A glycine, a residue with no side chain at all, sat in the helical face of our target, a DUF4439 domain-containing protein from Actinomycetes. It belonged to a patch of alanines, valines and leucines bordered by charged residues.

The target's sequence was: MSALQTALGNEHAAVYGYGVLAVHLVGAQQNAARNAYDTHRARRDILIGLIEAQGDKPVAAAPAYAIPFPVNSAADALRLAAQLEERLGASYADVVQSSSGDTRRTGLEWLTDAAVRAVRWRGTSVAFPGLPERD

The starting design, a 64-residue minibinder, was: SKAIEILAKLAEEVYKEVEESSAAAAKIFKAIIAFLRDDEDITDEEVEAIRDFIQEFIEERKKQ

The binder met this face with its second and third helices and the loop between them. Every structure and binding outcome here came from computation rather than experiment. Each variant made replacements in the binder, working from the best design so far.

## Ala24→Leu

Ala24, in the binder's second helix, rested against target Glu86. What Ala24→Leu did to predicted binding was weaken it greatly. Leucine also reached target Ala90, but binder Ile32 lost target Leu111, suggesting that the extra bulk disturbed how the helix sat.

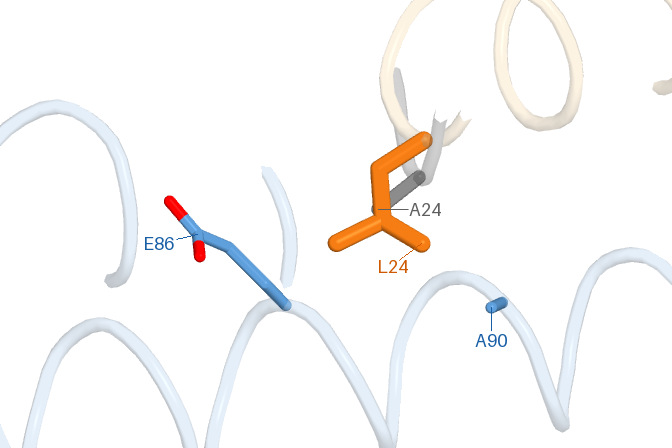
Ala24→Leu is shown with target Glu86 and Ala90, the old side chain in gray, the new in orange and target residues in blue. Throughout, dashed lines are the polar contacts of just the one model drawn; a bond that most other predictions lack is treated as absent in the text.

## Ala24→Thr + Glu46→Asp + Glu56→Leu

Ala24 touched target Glu86, Glu46 paired with target Arg105, and Glu56 met target Val116 and Arg120. On this prediction, the three replacements made binding little different, and they were not kept. Only the salt bridge to Arg120 disappeared, so it may have been dispensable.

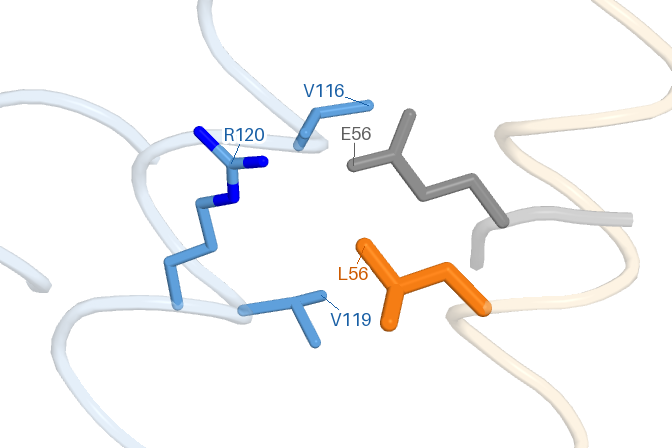
Glu56→Leu is shown with target Val116, Val119 and Arg120.

## Ala24→Gly

This replacement removed the methyl group lying against target Glu86. In the model, the variant looked like a far worse binder than the starting design. Glycine made no steady contact, and its flexibility may also have loosened the helix.

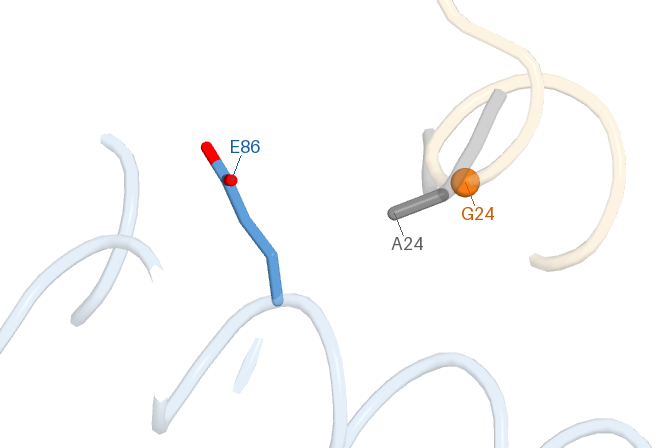
Ala24→Gly is shown with target Glu86.

## Asp38→Glu + Ala49→Asn

Asp38 only grazed target Arg104, and Ala49 had no steady partner. Carrying both replacements, the binder outperformed the starting design in predicted binding and became the best design so far. Glu38 formed a salt bridge with Arg104, while Asn49 made no lasting contact. Glutamate's longer reach was a plausible reason, though neither replacement was tried alone.

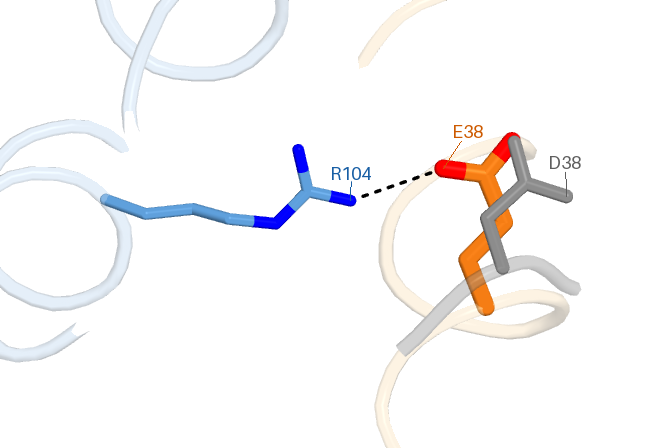
Asp38→Glu is shown with target Arg104.

## Lys27→Glu

Lys27 formed a salt bridge with target Asp94. What reversing its charge did to modelled binding was weaken it severely. The binder could no longer be placed reliably, probably because two acids now faced each other.

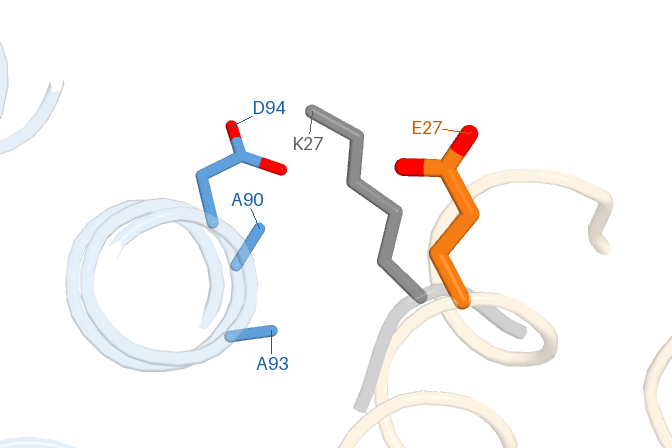
Lys27→Glu is laid onto the earlier design's pose, with target Ala90, Ala93 and Asp94.

## Ala8→Leu

Ala8, in the binder's first helix, had no steady contact with the target. On this prediction, Ala8→Leu made binding stronger, and it was carried forward. Leucine stayed off the target too, so contacts did not explain the gain. It may have improved packing within the binder.

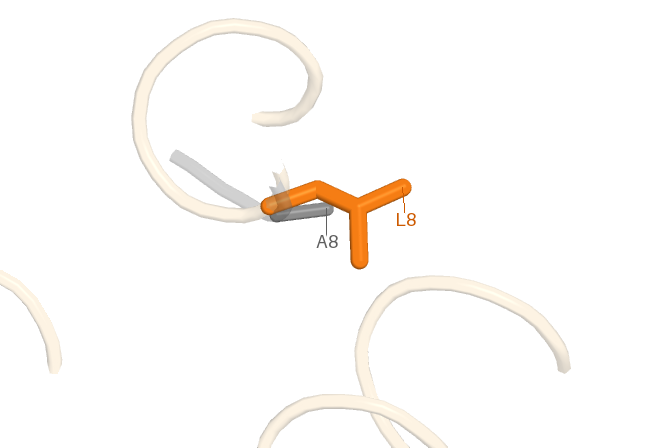
Ala8→Leu is shown with no target residue near enough to draw.

## Ala34→Lys + Phe53→Leu + Lys63→Arg

Ala34 brushed target Gln97 and Arg104, Phe53 lay on target Ala115 and Val116, and Lys63 had no partner. The variant looked, as modelled, like a much worse binder than the best design so far. Leu53 kept only Ala115, the other new side chains found no partner, and the binder shifted, losing the salt bridge from its Glu38. Removing the ring may have unseated it, but the three effects could not be separated.

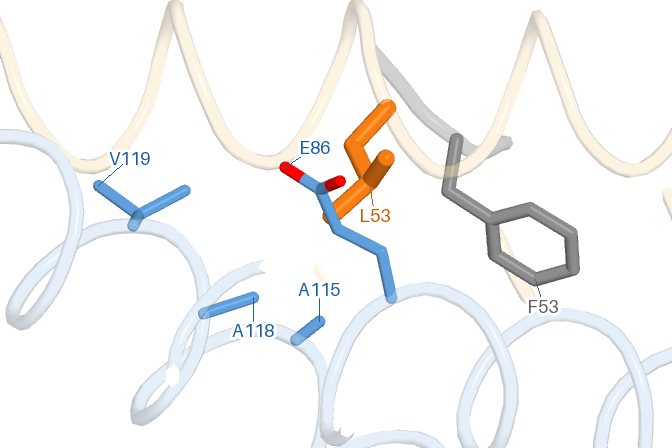
Phe53→Leu is shown with the old binder laid onto the new pose, beside target Glu86, Ala115, Ala118 and Val119.

## Phe35→Glu

Phe35 leaned on target Leu108. Carrying glutamate there, the binder fell far short of the best design so far in predicted binding. Glu35 bridged to target Arg104 and Arg105, but binder Glu38 lost its own bridge and nonpolar contacts slipped elsewhere. The new pairs probably could not repay the cost of putting a charge against leucine.

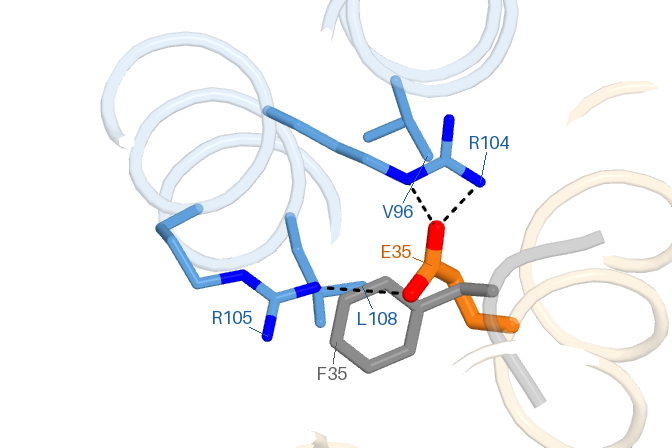
Phe35→Glu is shown with target Val96, Arg104, Arg105 and Leu108.

## Phe53→Tyr + Phe57→Trp

Phe53 covered target Ala115 and Val116, and Phe57 touched target Val119. What the larger rings did to computed binding was leave it about as it was, and they were not kept. Tyr53 extended to Val119 as Trp57 drew back from it, perhaps an even trade.

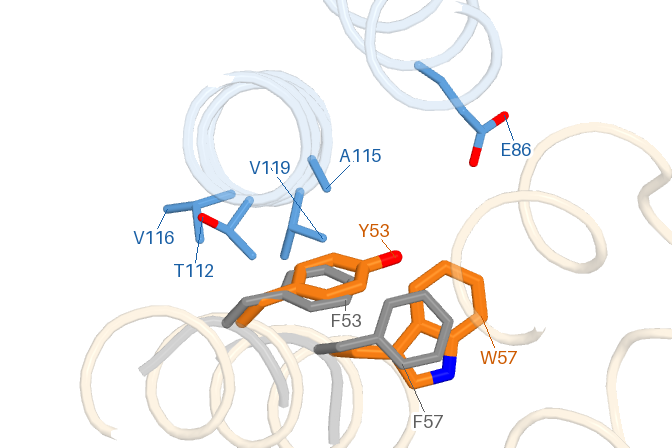
Phe53→Tyr + Phe57→Trp is shown with target Glu86, Thr112, Ala115, Val116 and Val119.

## Lys27→Leu + Lys30→Asp + Phe35→Trp

Lys27 paired with target Asp94, Lys30 skimmed target Gln97, and Phe35 sat on target Leu108. On this prediction, the replacements made binding far weaker. No dependable bound arrangement emerged. Losing the Lys27 salt bridge was a likely contributor, as before, though the added acid or bulkier ring could also have mattered.

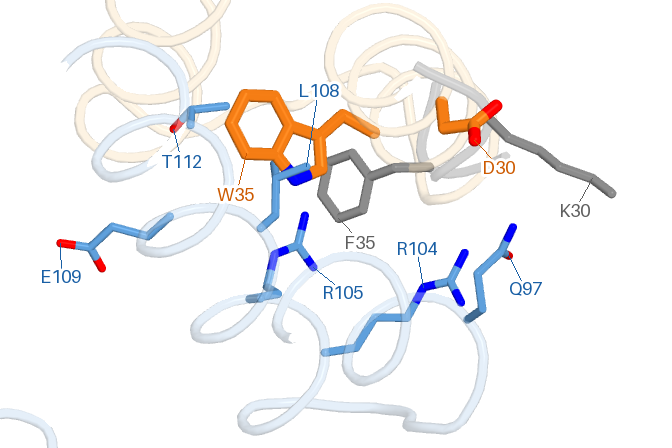
Lys30→Asp + Phe35→Trp is laid onto the earlier design's pose, with target Gln97, Arg104, Arg105 and Leu108 among the residues drawn.

## Ile32→Thr + Asp39→Glu + Asn49→Gln

Ile32 touched target Leu111, Asp39 paired with target Arg104, and Asn49 just reached target Thr112. The modelled variant looked like neither a better nor a worse binder than the best design so far, and was set aside. Glu39 added a bridge to target Arg105, and Gln49 hydrogen-bonded to the target's Thr112 and Glu109 backbone. Weaker packing around Leu111 may have cancelled those gains.

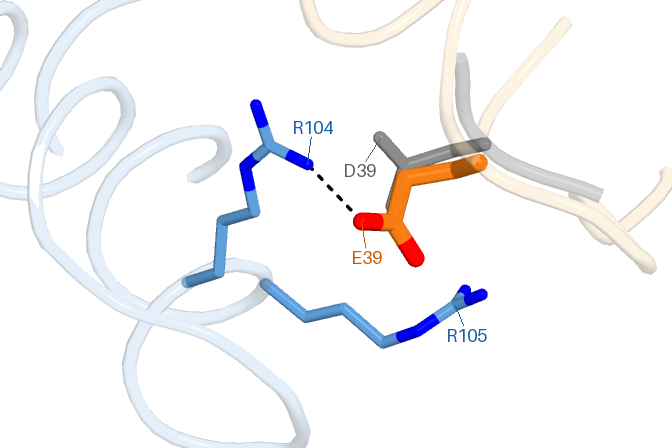
Asp39→Glu is shown with target Arg104 and Arg105.

## Glu38→Met + Glu40→Arg

Glu38 paired with target Arg104, and Glu40, in the loop, had a backbone hydrogen bond with target Arg105. With these replacements, the binder was predicted to underperform the best design so far by a wide margin. Both interactions vanished. Exchanging two acids for a neutral residue and a base probably suited these arginines poorly.

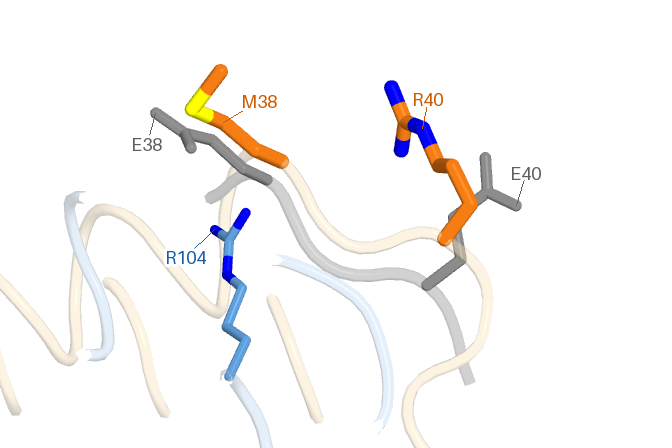
Glu38→Met + Glu40→Arg is shown with target Arg104.

## Phe57→Tyr

This replacement added a hydroxyl to the ring resting on target Val119. Its effect on predicted binding was to leave it much the same, so phenylalanine stayed. Tyrosine kept the contact, suggesting that either ring served.

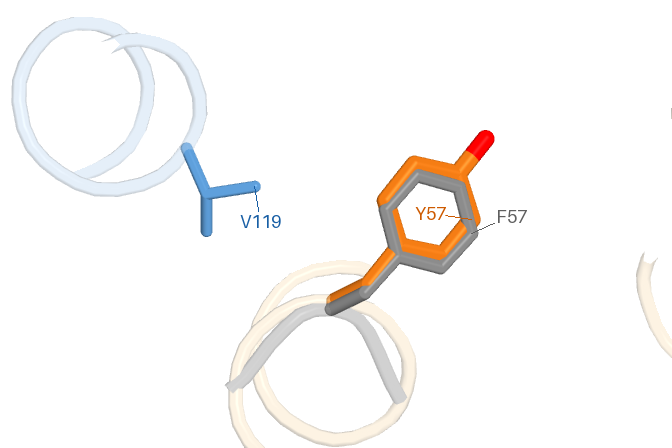
Phe57→Tyr is shown with target Val119.

## Glu46→Asp

Glu46, in the binder's third helix, formed a salt bridge with target Arg105. On this prediction, shortening it made binding far weaker. The bridge survived and some packing appeared elsewhere, but binder Glu40 lost its backbone hydrogen bond with Arg105. The contacts hardly explained so large a loss, and since an earlier combination had tolerated this replacement, its cost apparently depended on context.

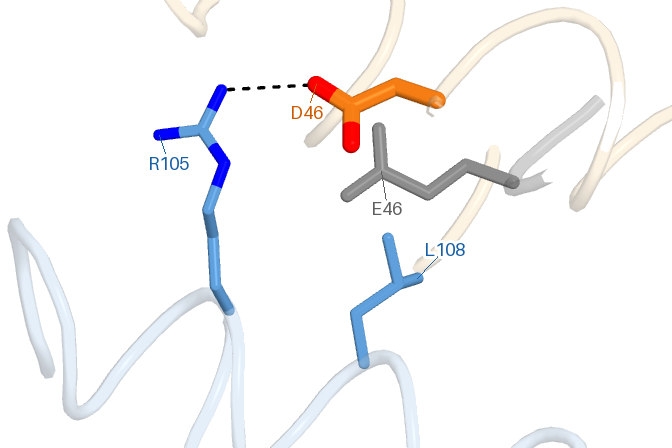
Glu46→Asp is shown with target Arg105 and Leu108.

## Ile28→Glu + Phe53→Tyr + Lys63→Arg

Ile28 lay over the target's glycine, Gly89, and its Leu111 and Ala115. Phe53 covered target Ala115 and Val116, and Lys63 had no partner. This variant looked like a better binder in the prediction, and became the best design so far.

Glu28 kept Gly89 and Leu111, Tyr53 added target Thr112, and Arg63 remained free. Binder Glu56 settled onto target Val116 and Val119, and binder Glu60 bridged to target Arg122, while binder Phe57 left Val119. A better seated third helix may have been the reason, but no single replacement could take the credit.

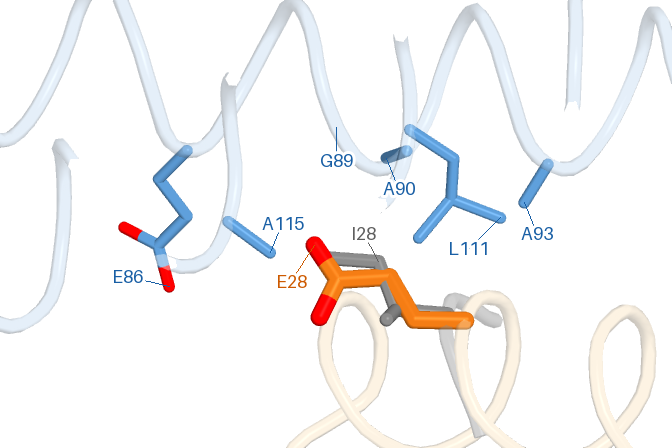
Ile28→Glu is shown with target Glu86, Gly89, Ala90, Ala93, Leu111 and Ala115.

## Glu45→Lys + Asp52→Glu

Glu45 sat near the like charge of target Glu109, and Asp52 grazed target Val116. Carrying this pair, the binder roughly matched the best design so far in computed binding, and was not taken further. Lys45 removed the repulsion, and Glu52 reached target Val116 and Arg120, but binder Glu56 lost Val116. Water may have screened these charges enough to make them count for little.

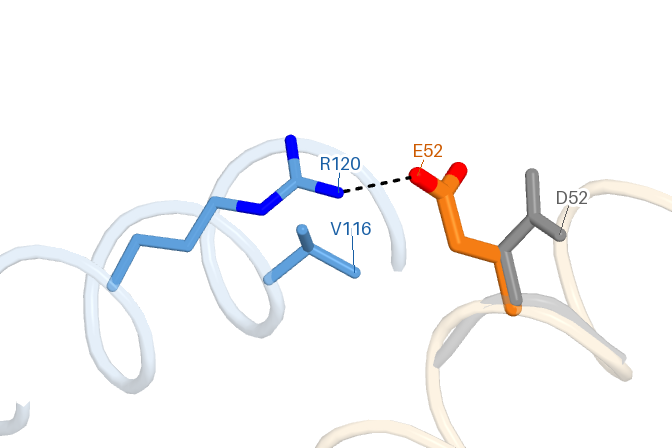
Asp52→Glu is shown with target Val116 and Arg120.

## Lys30→Ser

Lys30 made only glancing contact with target Gln97. What serine did to predicted binding was leave it essentially unchanged, so lysine stayed. Ser30 hydrogen-bonded to Gln97, perhaps merely replacing a bond to water.

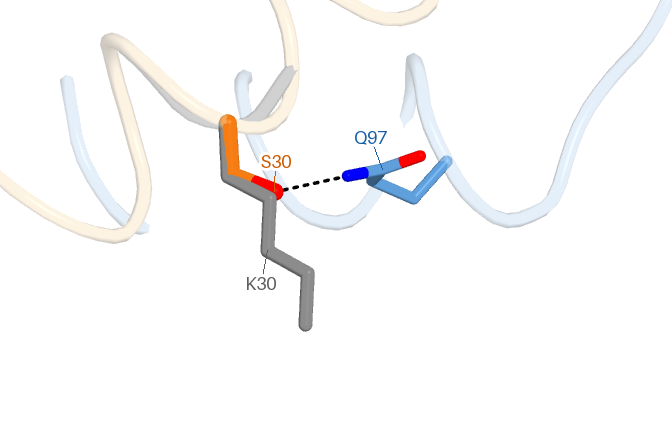
Lys30→Ser is shown with target Gln97.

## Glu40→Asp + Val47→Leu

Glu40 by now scarcely reached target Arg105, and Val47 had no steady target contact. On this prediction, the pair made no real difference to binding, and was dropped. Asp40 regained the backbone hydrogen bond with Arg105, and Leu47 stayed off the target. Both replacements preserved the side chain's character, which may explain the result.

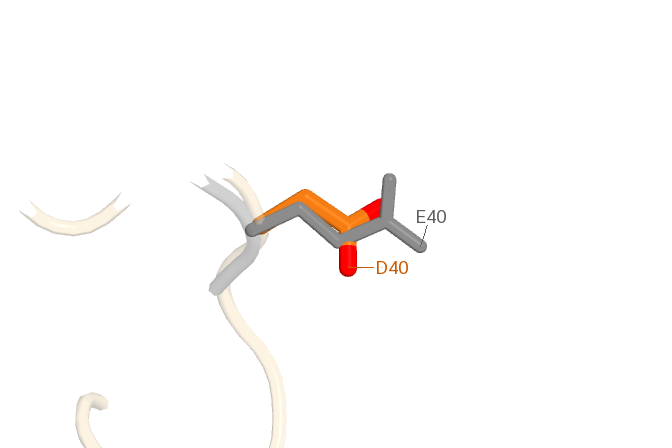
Glu40→Asp is shown with no target residue near enough to draw.

## Ile50→Glu

Ile50 nestled against target Leu108. The glutamate variant looked like a far worse binder than the best design so far, as computed. Glu50 touched target Leu108 and Thr112, but the binder's Asp39, Glu46 and Glu56 each lost packing. As at binder position 35, a charge beside this leucine was probably costly.

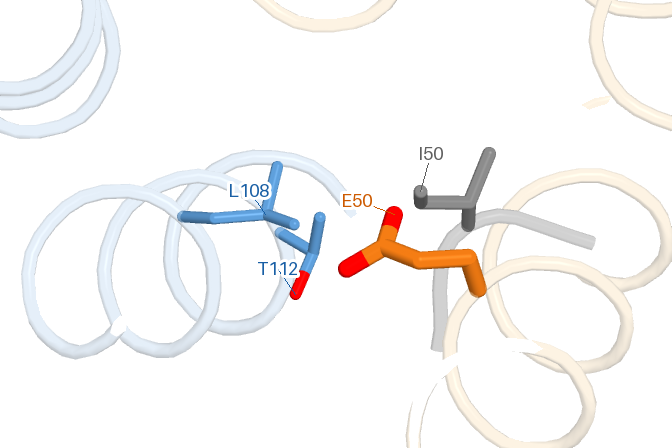
Ile50→Glu is shown with target Leu108 and Thr112.

## The final design and what the target wanted

The best design overall carried Ala8→Leu + Ile28→Glu + Asp38→Glu + Ala49→Asn + Phe53→Tyr + Lys63→Arg. It was predicted to bind far better than the starting design, with a confidently modelled interface.

Its sequence was: SKAIEILLKLAEEVYKEVEESSAAAAKEFKAIIAFLREDEDITDEEVENIRDYIQEFIEERKRQ

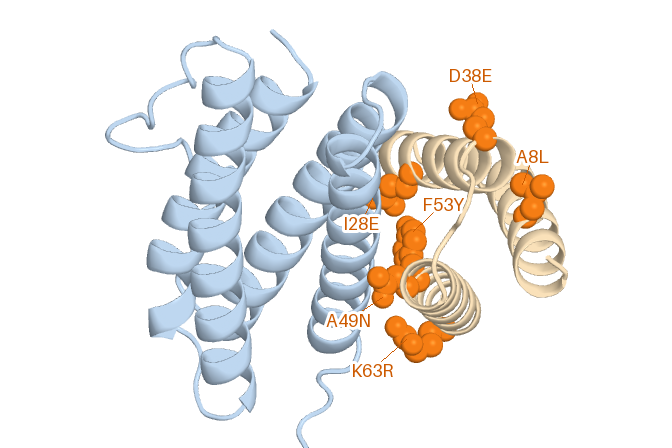
The final complex is shown with the target in pale blue, the binder in pale orange and the side chains that differ from the start as orange spheres.

The predictions favored nonpolar side chains, the binder's Phe35 and Ile50, against target Leu108, and an aromatic ring at binder position 53 over target Ala115 and Val116. Around these they favored complementary charges: binder Lys27 for target Asp94, and the binder's Glu38, Asp39, Glu46 and Glu60 for the target's Arg104, Arg105 and Arg122. In the binder, position 24 suited a small side chain, position 28 accepted glutamate in combination, and leucine at position 8 helped from outside the interface.

The predictions went against glycine or leucine at binder position 24, acids at 27, 35 or 50, removing the acids at 38 and 40 together, and shortening Glu46 alone. Extra salt bridges and hydrogen bonds often brought no predicted gain, and did not rescue a variant that put a charge against target Leu108.